# Side-chain swaps in a minibinder against a STAS/SEC14 protein

The target was the STAS/SEC14 domain-containing protein from Marinicauda salina.

Target sequence: MVDEADDSLDSGIRLEFDREGGFVVARVTGRRTVERGHAARTETVAFLERFDTRRVLLDLRAGDYPPDLDDSAESIIRVFRPLKGLTIALLVRPEQRDLGVVAKVVTTGNWNEMRLFEDVDSARAWLTDAP

Starting binder: GMTKEEKFKRVIELSREKVKIYKILDKNGYLTPEEYEKLEEKAYEKLELLQELAKMELTEKEREKVKNSIENAKDMIGLAPFLQ

Here is the predicted structure of the unmutated complex.
Amino acid sequence: MVDEADDSLDSGIRLEFDREGGFVVARVTGRRTVERGHAARTETVAFLERFDTRRVLLDLRAGDYPPDLDDSAESIIRVFRPLKGLTIALLVRPEQRDLGVVAKVVTTGNWNEMRLFEDVDSARAWLTDAP
Amino acid sequence: GMTKEEKFKRVIELSREKVKIYKILDKNGYLTPEEYEKLEEKAYEKLELLQELAKMELTEKEREKVKNSIENAKDMIGLAPFLQ
């Protein structure tokens, strides 16, 4: 059960804390721009600090990413760049798989762990079992 | 040489080529020195093309896109040392 939701500035990210699973749920929506990425980073950092967790379910399925996947992956990574030790379950639509792969390999190399999922239940299970 | 349209097209081609290399990294868990060198070459070529585009005559939408892409390209290059 999600106990809190935070509708902050028009960053296109909605943040909730899943008390049962002990992780943050971050859902992105709409057009993903550099400015929205900076705003989403600020909001996400504050939210993770408030709930004292390093576990995130990042749901990209409603996000509208640029066709250049290199650009799109950066918009994802930008949010978490100032943080270390995160465990991120990246939830994507099937057509977002290549985007997810780029985000995963670059994120993993930068002191955070990311794994790609197309199924929400699998993502949640992984987050609750990850170290 | 290249026209504005050709530069935009080449930028997308470079991104697609980088994605292929990222897929190799995902599958194998590492890149060879040659694969890493190619990734860096493509990343710098992409940034150079974007900087050339920024000096050309662009629509308002194109200018914003190029500005955002330059910032993204620089950030992605800064991540490359950690992929070794």
């Amino acid at each position: 059960m999600v106990d809190e939701a935070d509708d902050s500035l028009d960053s296109g990210i909605r943040l909730e804390f899943d008390r049962e699973g002990g992780f943050v749920v971050a859902r992105v929506t709409g057009r993903r721009t550099v400015e929205r990425g900076h705003a989403a980073r600020t909001e996400t950092v504050a939210f993770l600090e408030r709930f004292d967790t390093r576990r995130v379910l990042l749901d990209l399925r409603a996000g509208d990413y640029p066709p250049d996947l290199d650009d799109s992956a950066e918009s994802i990574i930008r949010v978490f760049r100032p943080l270390k030790g995160l465990t991120i379950a990246l939830l994507v639509r099937p057509e977002q798989r290549d985007l997810g792969v780029v985000a995963k390999v670059v994120t993993t190399g930068n002191w955070n762990e990311m794994r790609l999922f197309e199924d929400v239940d699998s993502a949640r299970a992984w987050l609750t079992d990850a170290p | 040489g290249m026209t504005k349209e050709e530069k935009f097209k080449r930028v997308i081609e470079l991104s697609r080529e980088k994605v292929k290399i990222y897929k190799i990294l995902d599958k194998n868990g590492y890149l060879t020195p040659e694969e890493y060198e190619k990734l860096e070459e493509k990343a710098y070529e992409k940034l150079e093309l974007l900087q050339e585009l920024a000096k050309m005559e662009l629509t308002e939408k194109e200018r914003e896109k190029v500005k955002n892409s330059i910032e993204n390209a620089k950030d992605m290059i800064g991540l490359a040392p950690f992929l070794q």

All structures and binding outcomes here were computed, not measured.

## Trial 1: Leu25Phe/Asp26Pro

Checked in silico, Leu25Phe/Asp26Pro looked like a major downgrade from the starting design, which remained the parent (the best design so far). Binder Phe25 kept target Val105 and added Thr108, but Pro26 gave up the aspartate's contact with target Val105 and its salt bridge to Lys104. Proline may also have strained the binder's first helix.

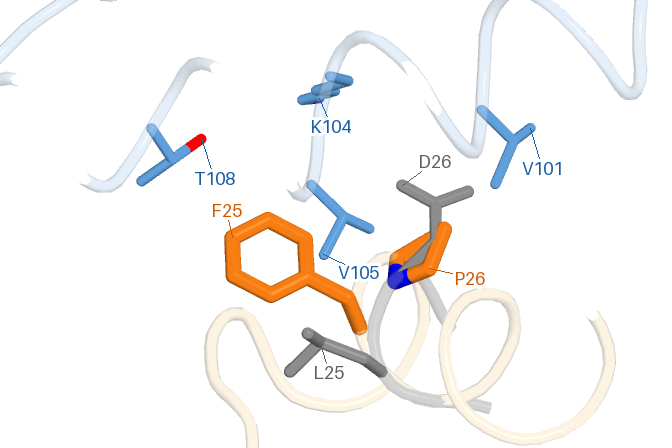
Asp26Pro and Leu25Phe, old side chains gray and new ones orange, with target Val101, Lys104, Val105 and Thr108 in blue. These views use one predicted model apiece and draw its polar contacts as dashes; the description keeps to bonds found in a majority of the models.

## Trial 2: Asp26Glu/Lys46Leu/Glu71Gln

The complex bearing Asp26Glu/Lys46Leu/Glu71Gln was predicted to be far looser than the parent's. Binder Lys46, on the second helix, had paired with the target's acidic Asp68, Asp70 and Asp71, which leucine could not do. Binder Glu26 lost target Lys104 despite keeping its charge, and Gln71 moved from target His38 to Glu74 and Arg81 as the pose shifted.

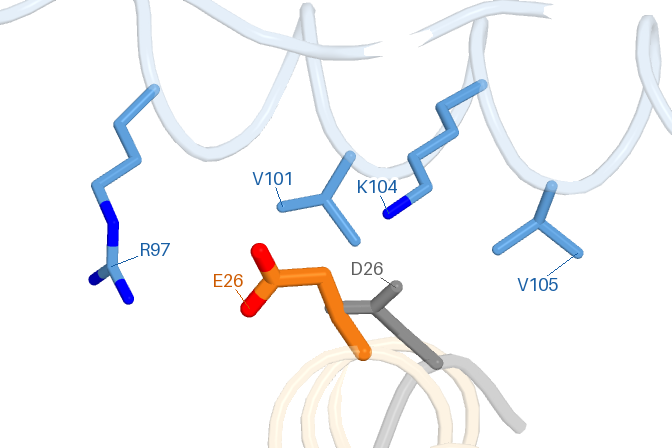
Asp26Glu with target Arg97, Val101, Lys104 and Val105.

## Trial 3: Tyr22Phe/Lys46Arg

Our model suggested that Tyr22Phe/Lys46Arg severely hindered recognition of the target. Binder Phe22 lost target Val106, while Arg46 kept target Asp70 but traded Asp68 and Asp71 for Glu74. The binder moved, and its Ser15 and Lys18 lost their original polar partners. Neither swap could be blamed alone.

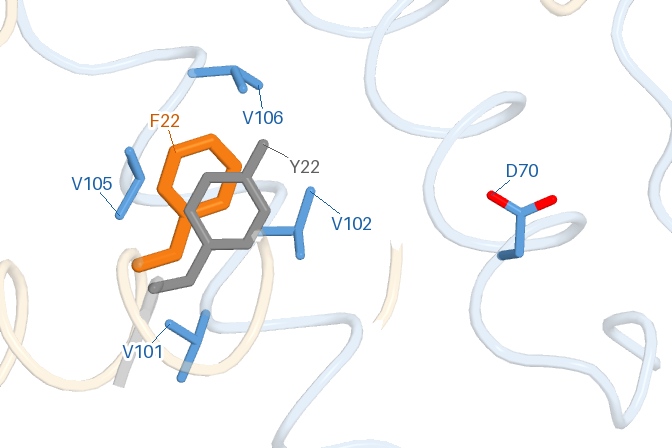
Tyr22Phe with target Val102, Val105 and Val106.

## Trial 4: Lys18Asn/Glu64Tyr

The Lys18Asn/Glu64Tyr variant was computed to bind much less tightly than the parent. Binder Lys18's salt bridge to target Asp70 gave way to a hydrogen bond with Glu74, and the pose changed. Binder Tyr64 removed a like-charge approach to target Glu35 but only grazed the surface, apparently too little compensation.

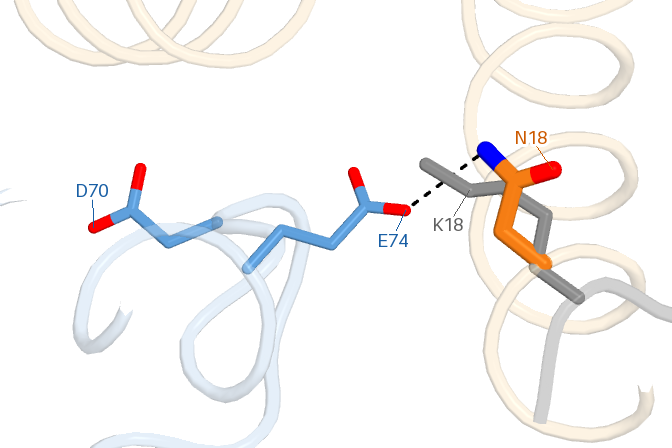
Lys18Asn with target Asp70 and Glu74.

## Trial 5: Tyr22Ile/Ser69Tyr

In silico, Tyr22Ile/Ser69Tyr looked like a steep downgrade. Binder Ile22 still lay against target Val102 and Val105 but no longer reached Val106. Binder Tyr69 rested on target Asp71 without the serine's hydrogen bond, and a bulky ring was probably a poor partner for that carboxylate.

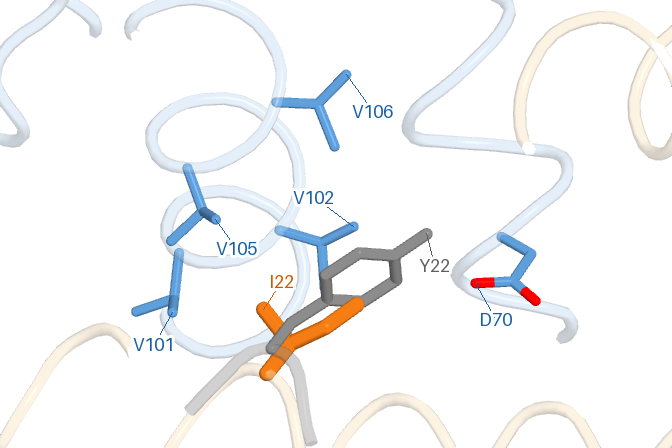
Tyr22Ile with target Val102, Val105 and Val106.

## Trial 6: Ser69Arg/Asp75Phe

With Ser69Arg/Asp75Phe, both on the third helix, the modelled complex was tighter, and this variant became the parent. Binder Arg69 formed salt bridges to target Asp70 and Asp71. Binder Asp75 had paired with target Arg78 but sat near the like-charged Glu74, whereas Phe75 lay against target Ile77, Arg81 and Val106 in a shifted pose. Both swaps plausibly helped, matching positive charge to acids and a ring to nonpolar surface.

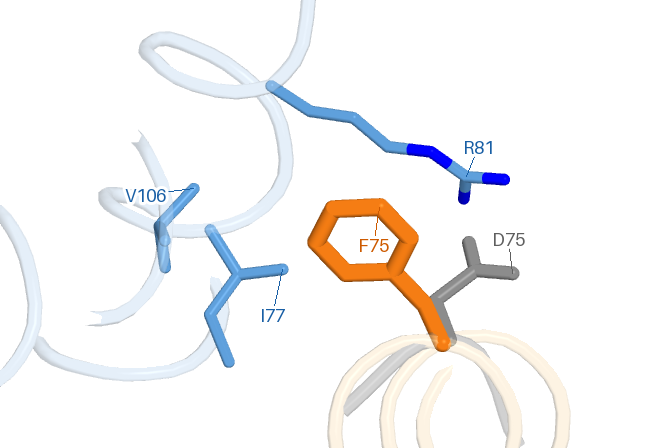
Asp75Phe with target Ile77, Arg81 and Val106, the old binder laid onto the new pose.

## Trial 7: Lys46Asn/Asn68Ser/Arg69Ala

The model indicated that Lys46Asn/Asn68Ser/Arg69Ala greatly impaired recognition. The binder lost salt bridges from Lys46 to target Glu74 and from Arg69 to target Asp70 and Asp71, while its position 68 stayed marginal. Removing positive charge opposite this acidic patch was the likeliest cause.

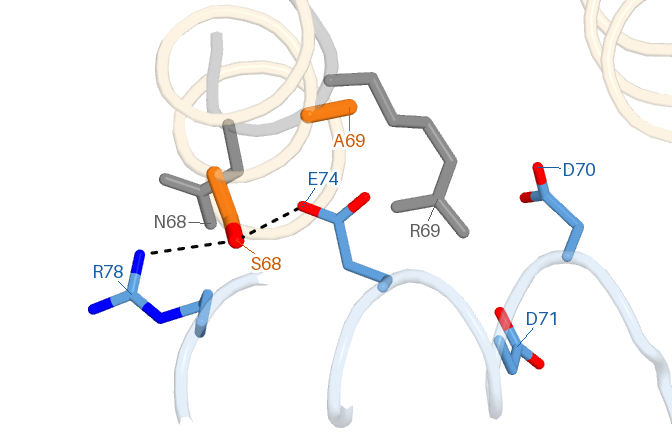
Arg69Ala and Asn68Ser with target Asp70, Asp71, Glu74 and Arg78.

## Trial 8: Val19Trp/Phe82Gln/Leu83Asn

Predicted binding of the Val19Trp/Phe82Gln/Leu83Asn variant was far weaker than the parent's. Binder Phe82 and Leu83 had together covered target Val105, Thr108 and Gly109, and their polar replacements made no lasting contact. Binder Trp19 spread over target Leu69, Asp70, Ala73 and Val102, but its bulk may have contributed to the accompanying change of pose.

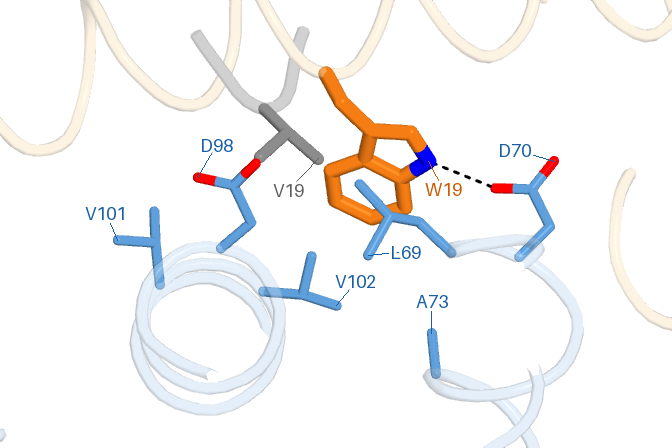
Val19Trp with target Leu69, Asp70, Ala73 and Val102.

## Trial 9: Ser15Asn/Phe82Tyr/Leu83Glu

A computational check of Ser15Asn/Phe82Tyr/Leu83Glu pointed to a large downgrade. Binder position 15 switched its hydrogen bond from target Asp70 to Asp68, and the pose moved. Binder positions 82 and 83 again let go of the target, suggesting that this end of the third helix needed hydrophobic side chains.

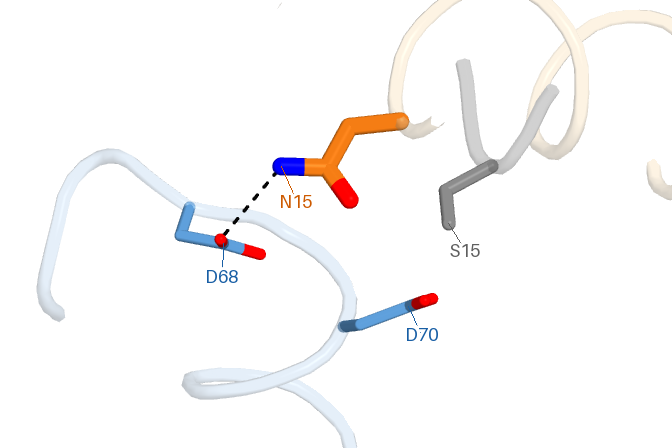
Ser15Asn with target Asp68 and Asp70.

## Trial 10: Leu79Phe/Leu83Phe

The complex carrying Leu79Phe/Leu83Phe was expected to be much looser than the parent's. Binder Leu79 had sat on target Val105 and Val106, whereas Phe79 only brushed the surface. Binder Phe83 kept target Val105 but lost Thr108. Hydrophobicity alone seemed insufficient, with leucine's shape fitting better at one or both sites.

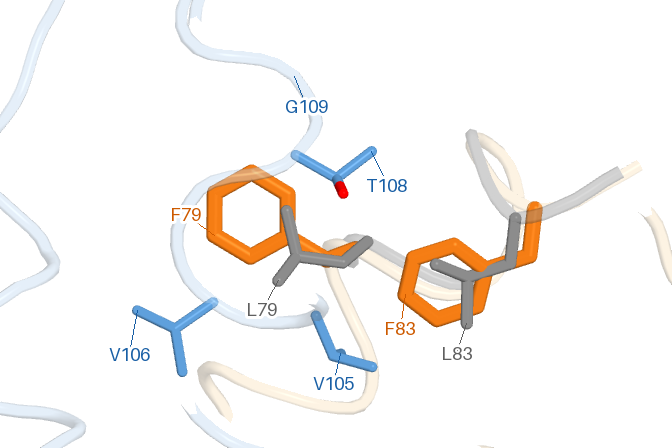
Leu79Phe and Leu83Phe with target Val105, Val106, Thr108 and Gly109.

## Trial 11: Lys23Tyr/Asp26Tyr/Phe75Glu

Our model suggested that Lys23Tyr/Asp26Tyr/Phe75Glu badly hindered recognition. The variant could not be placed reliably, so its contacts were unknown. In the parent, binder Lys23 had paired with target Asp98, and binder Asp26 with target Arg97 and Lys104. Losing those charges along with the binder's Phe75 ring probably removed too much support.

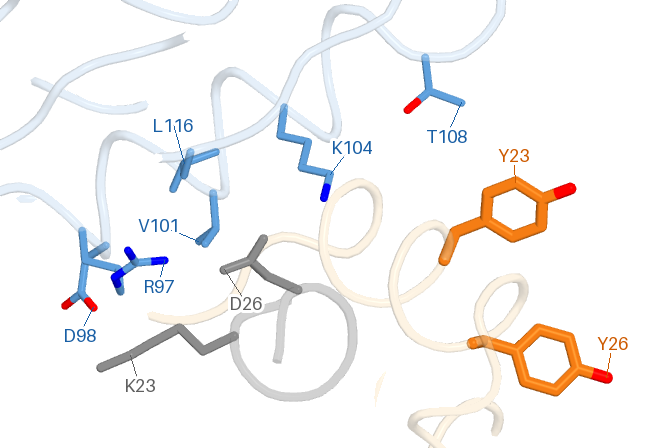
Asp26Tyr and Lys23Tyr laid onto the parent's pose, with target Arg97, Asp98, Val101 and Lys104.

## Trial 12: Lys46Arg/Asn72Thr

The Lys46Arg/Asn72Thr variant was predicted to bind more tightly and became the parent. Binder Thr72 kept the hydrogen bond to target Glu74 and extended its packing from Ile77 to Glu74 and Arg78, as suits a side chain with both hydroxyl and methyl groups. Binder Arg46 paired with target Asp70 instead of Glu74. Since Lys46Arg also featured in trial 3, its value may have depended on the pose, or the threonine may have supplied the gain.

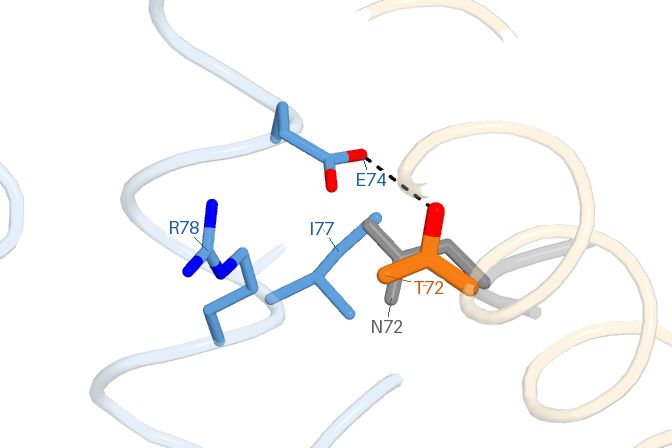
Asn72Thr with target Glu74, Ile77 and Arg78.

## Trial 13: Val11Ile/Lys23Arg

Checked in silico, Val11Ile/Lys23Arg looked like a wash and was not kept. Binder position 11 stayed at the fringe near target Asp70. Binder Arg23 preserved the salt bridge to target Asp98 and the contact with Val101, so either basic residue seemed adequate.

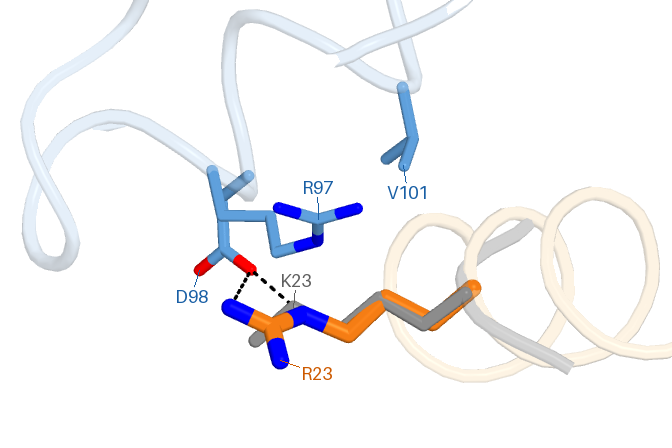
Lys23Arg with target Arg97, Asp98 and Val101.

## Trial 14: Lys67Glu/Phe75Tyr

The modelled complex with Lys67Glu/Phe75Tyr was about as tight as before, so the parent stayed. Binder position 67 made no lasting contact with either charge. Binder Tyr75 lost target Ile77 but held Arg81 and Val106, suggesting that the site tolerated a hydroxyl on the ring.

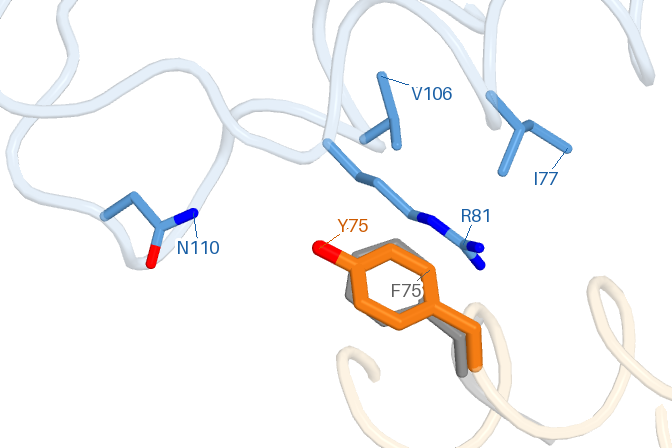
Phe75Tyr with target Ile77, Arg81, Val106 and Asn110.

## Trial 15: Tyr22Phe/Phe75Tyr

According to the model, Tyr22Phe/Phe75Tyr left recognition essentially unchanged, and neither swap was kept. Binder Phe22 retained target Val101 and Val105 but lost Val102, while Tyr75 hydrogen-bonded to the backbone of target Val106. Either both effects were small or they cancelled.

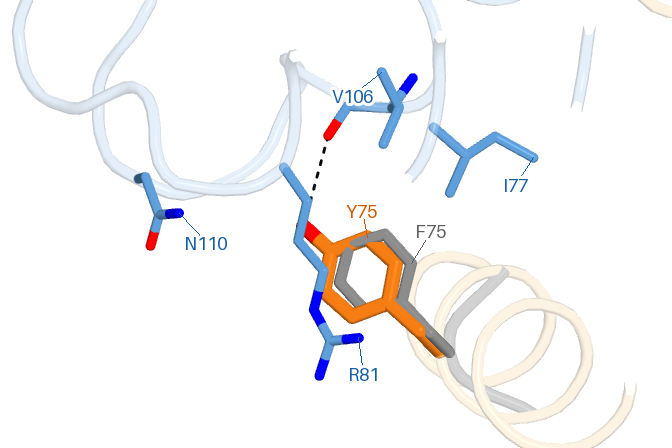
Phe75Tyr beside target Ile77, Arg81, Val106 and Asn110.

## Trial 16: Glu71Asp/Phe75Leu/Met76Ala

The Glu71Asp/Phe75Leu/Met76Ala variant was computed to bind far less tightly than the parent. Binder Met76 had reached target Ile77, Val105 and Val106, all lost with alanine, and Leu75 kept only target Ile77. Binder position 71 moved its salt bridge from target Arg81 to Arg78. The smaller side chains probably left the hydrophobic patch underfilled.

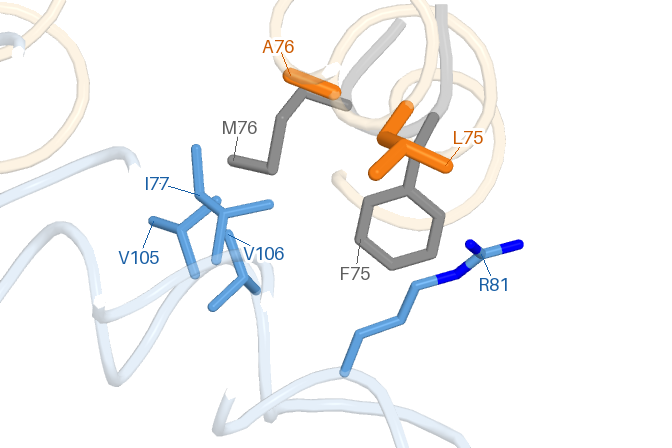
Phe75Leu and Met76Ala with target Ile77, Arg81, Val105 and Val106.

## Trial 17: Tyr22Phe/Glu64Lys/Arg69Asp

In silico, Tyr22Phe/Glu64Lys/Arg69Asp came out as a severe downgrade. Binder Arg69 had paired with target Asp70, Asp71 and Glu74, whereas Asp69 put a negative charge beside target Glu74. Binder Phe22 held only target Val105. A new salt bridge from binder Lys64 to target Glu35 apparently could not offset these losses.

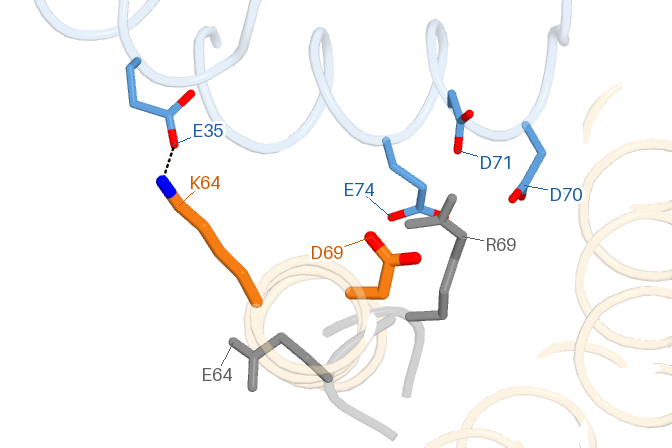
Arg69Asp and Glu64Lys with target Glu35, Asp70, Asp71 and Glu74.

## Trial 18: Ile12Ser/Leu25Tyr/Phe75Trp

The complex bearing Ile12Ser/Leu25Tyr/Phe75Trp was predicted to be tighter than the parent's, and the swaps were kept. Binder Leu25 had only skimmed target Val105, but Tyr25 lay against target Lys104 and hydrogen-bonded to Thr108. Binder Trp75 kept target Ile77 and Arg81 and exchanged Val106 for Arg78, consistent with indole's tendency to lie against arginines. Binder position 12 stayed peripheral, so the aromatic swaps were the likelier contributors, though neither was tested alone.

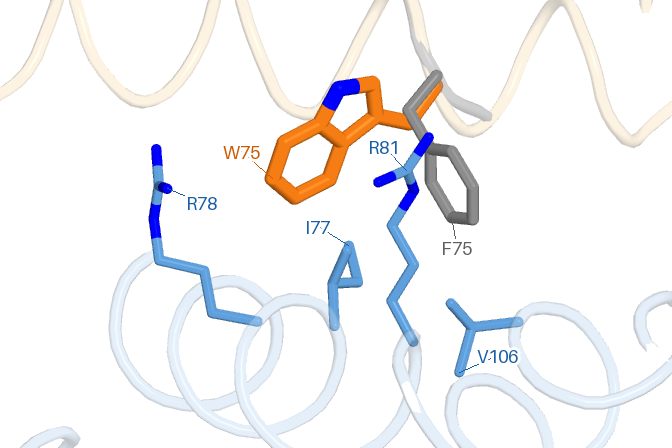
Phe75Trp with target Ile77, Arg78, Arg81 and Val106.

## The resulting design

The best design carried Ile12Ser/Leu25Tyr/Lys46Arg/Ser69Arg/Asn72Thr/Asp75Trp. It was predicted to bind far better than the start, with a confidently modelled interface.

Final binder: GMTKEEKFKRVSELSREKVKIYKIYDKNGYLTPEEYEKLEEKAYERLELLQELAKMELTEKEREKVKNRIETAKWMIGLAPFLQ

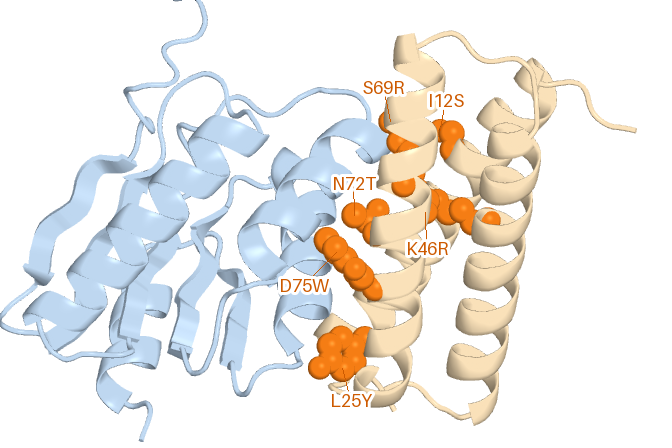
The whole final complex, target pale blue and binder pale orange, with side chains that differ from the start as orange spheres.

## What this target wants

The predictions favored positive charge at binder positions 46 and 69, facing the acidic patch around target Asp70, Asp71 and Glu74. On the first helix, they favored lysine or arginine at 23 for target Asp98, and aspartate at 26 for target Arg97 and Lys104.

They also favored well-fitted cover for target Ile77, Val101, Val102, Val105, Val106 and Thr108. This came from aromatic rings at binder positions 22 and 75, together with Met76, Leu79, Phe82 and Leu83. Binder Tyr25 and Thr72 combined packing with hydrogen bonds.

Swaps always came in groups, so lessons about single positions remained inferences. Within that limit, the predictions argued against neutralizing or reversing the binder's paired charges, placing proline at 26, shrinking 75 and 76, making 82 and 83 polar, or replacing both Leu79 and Leu83 with phenylalanine.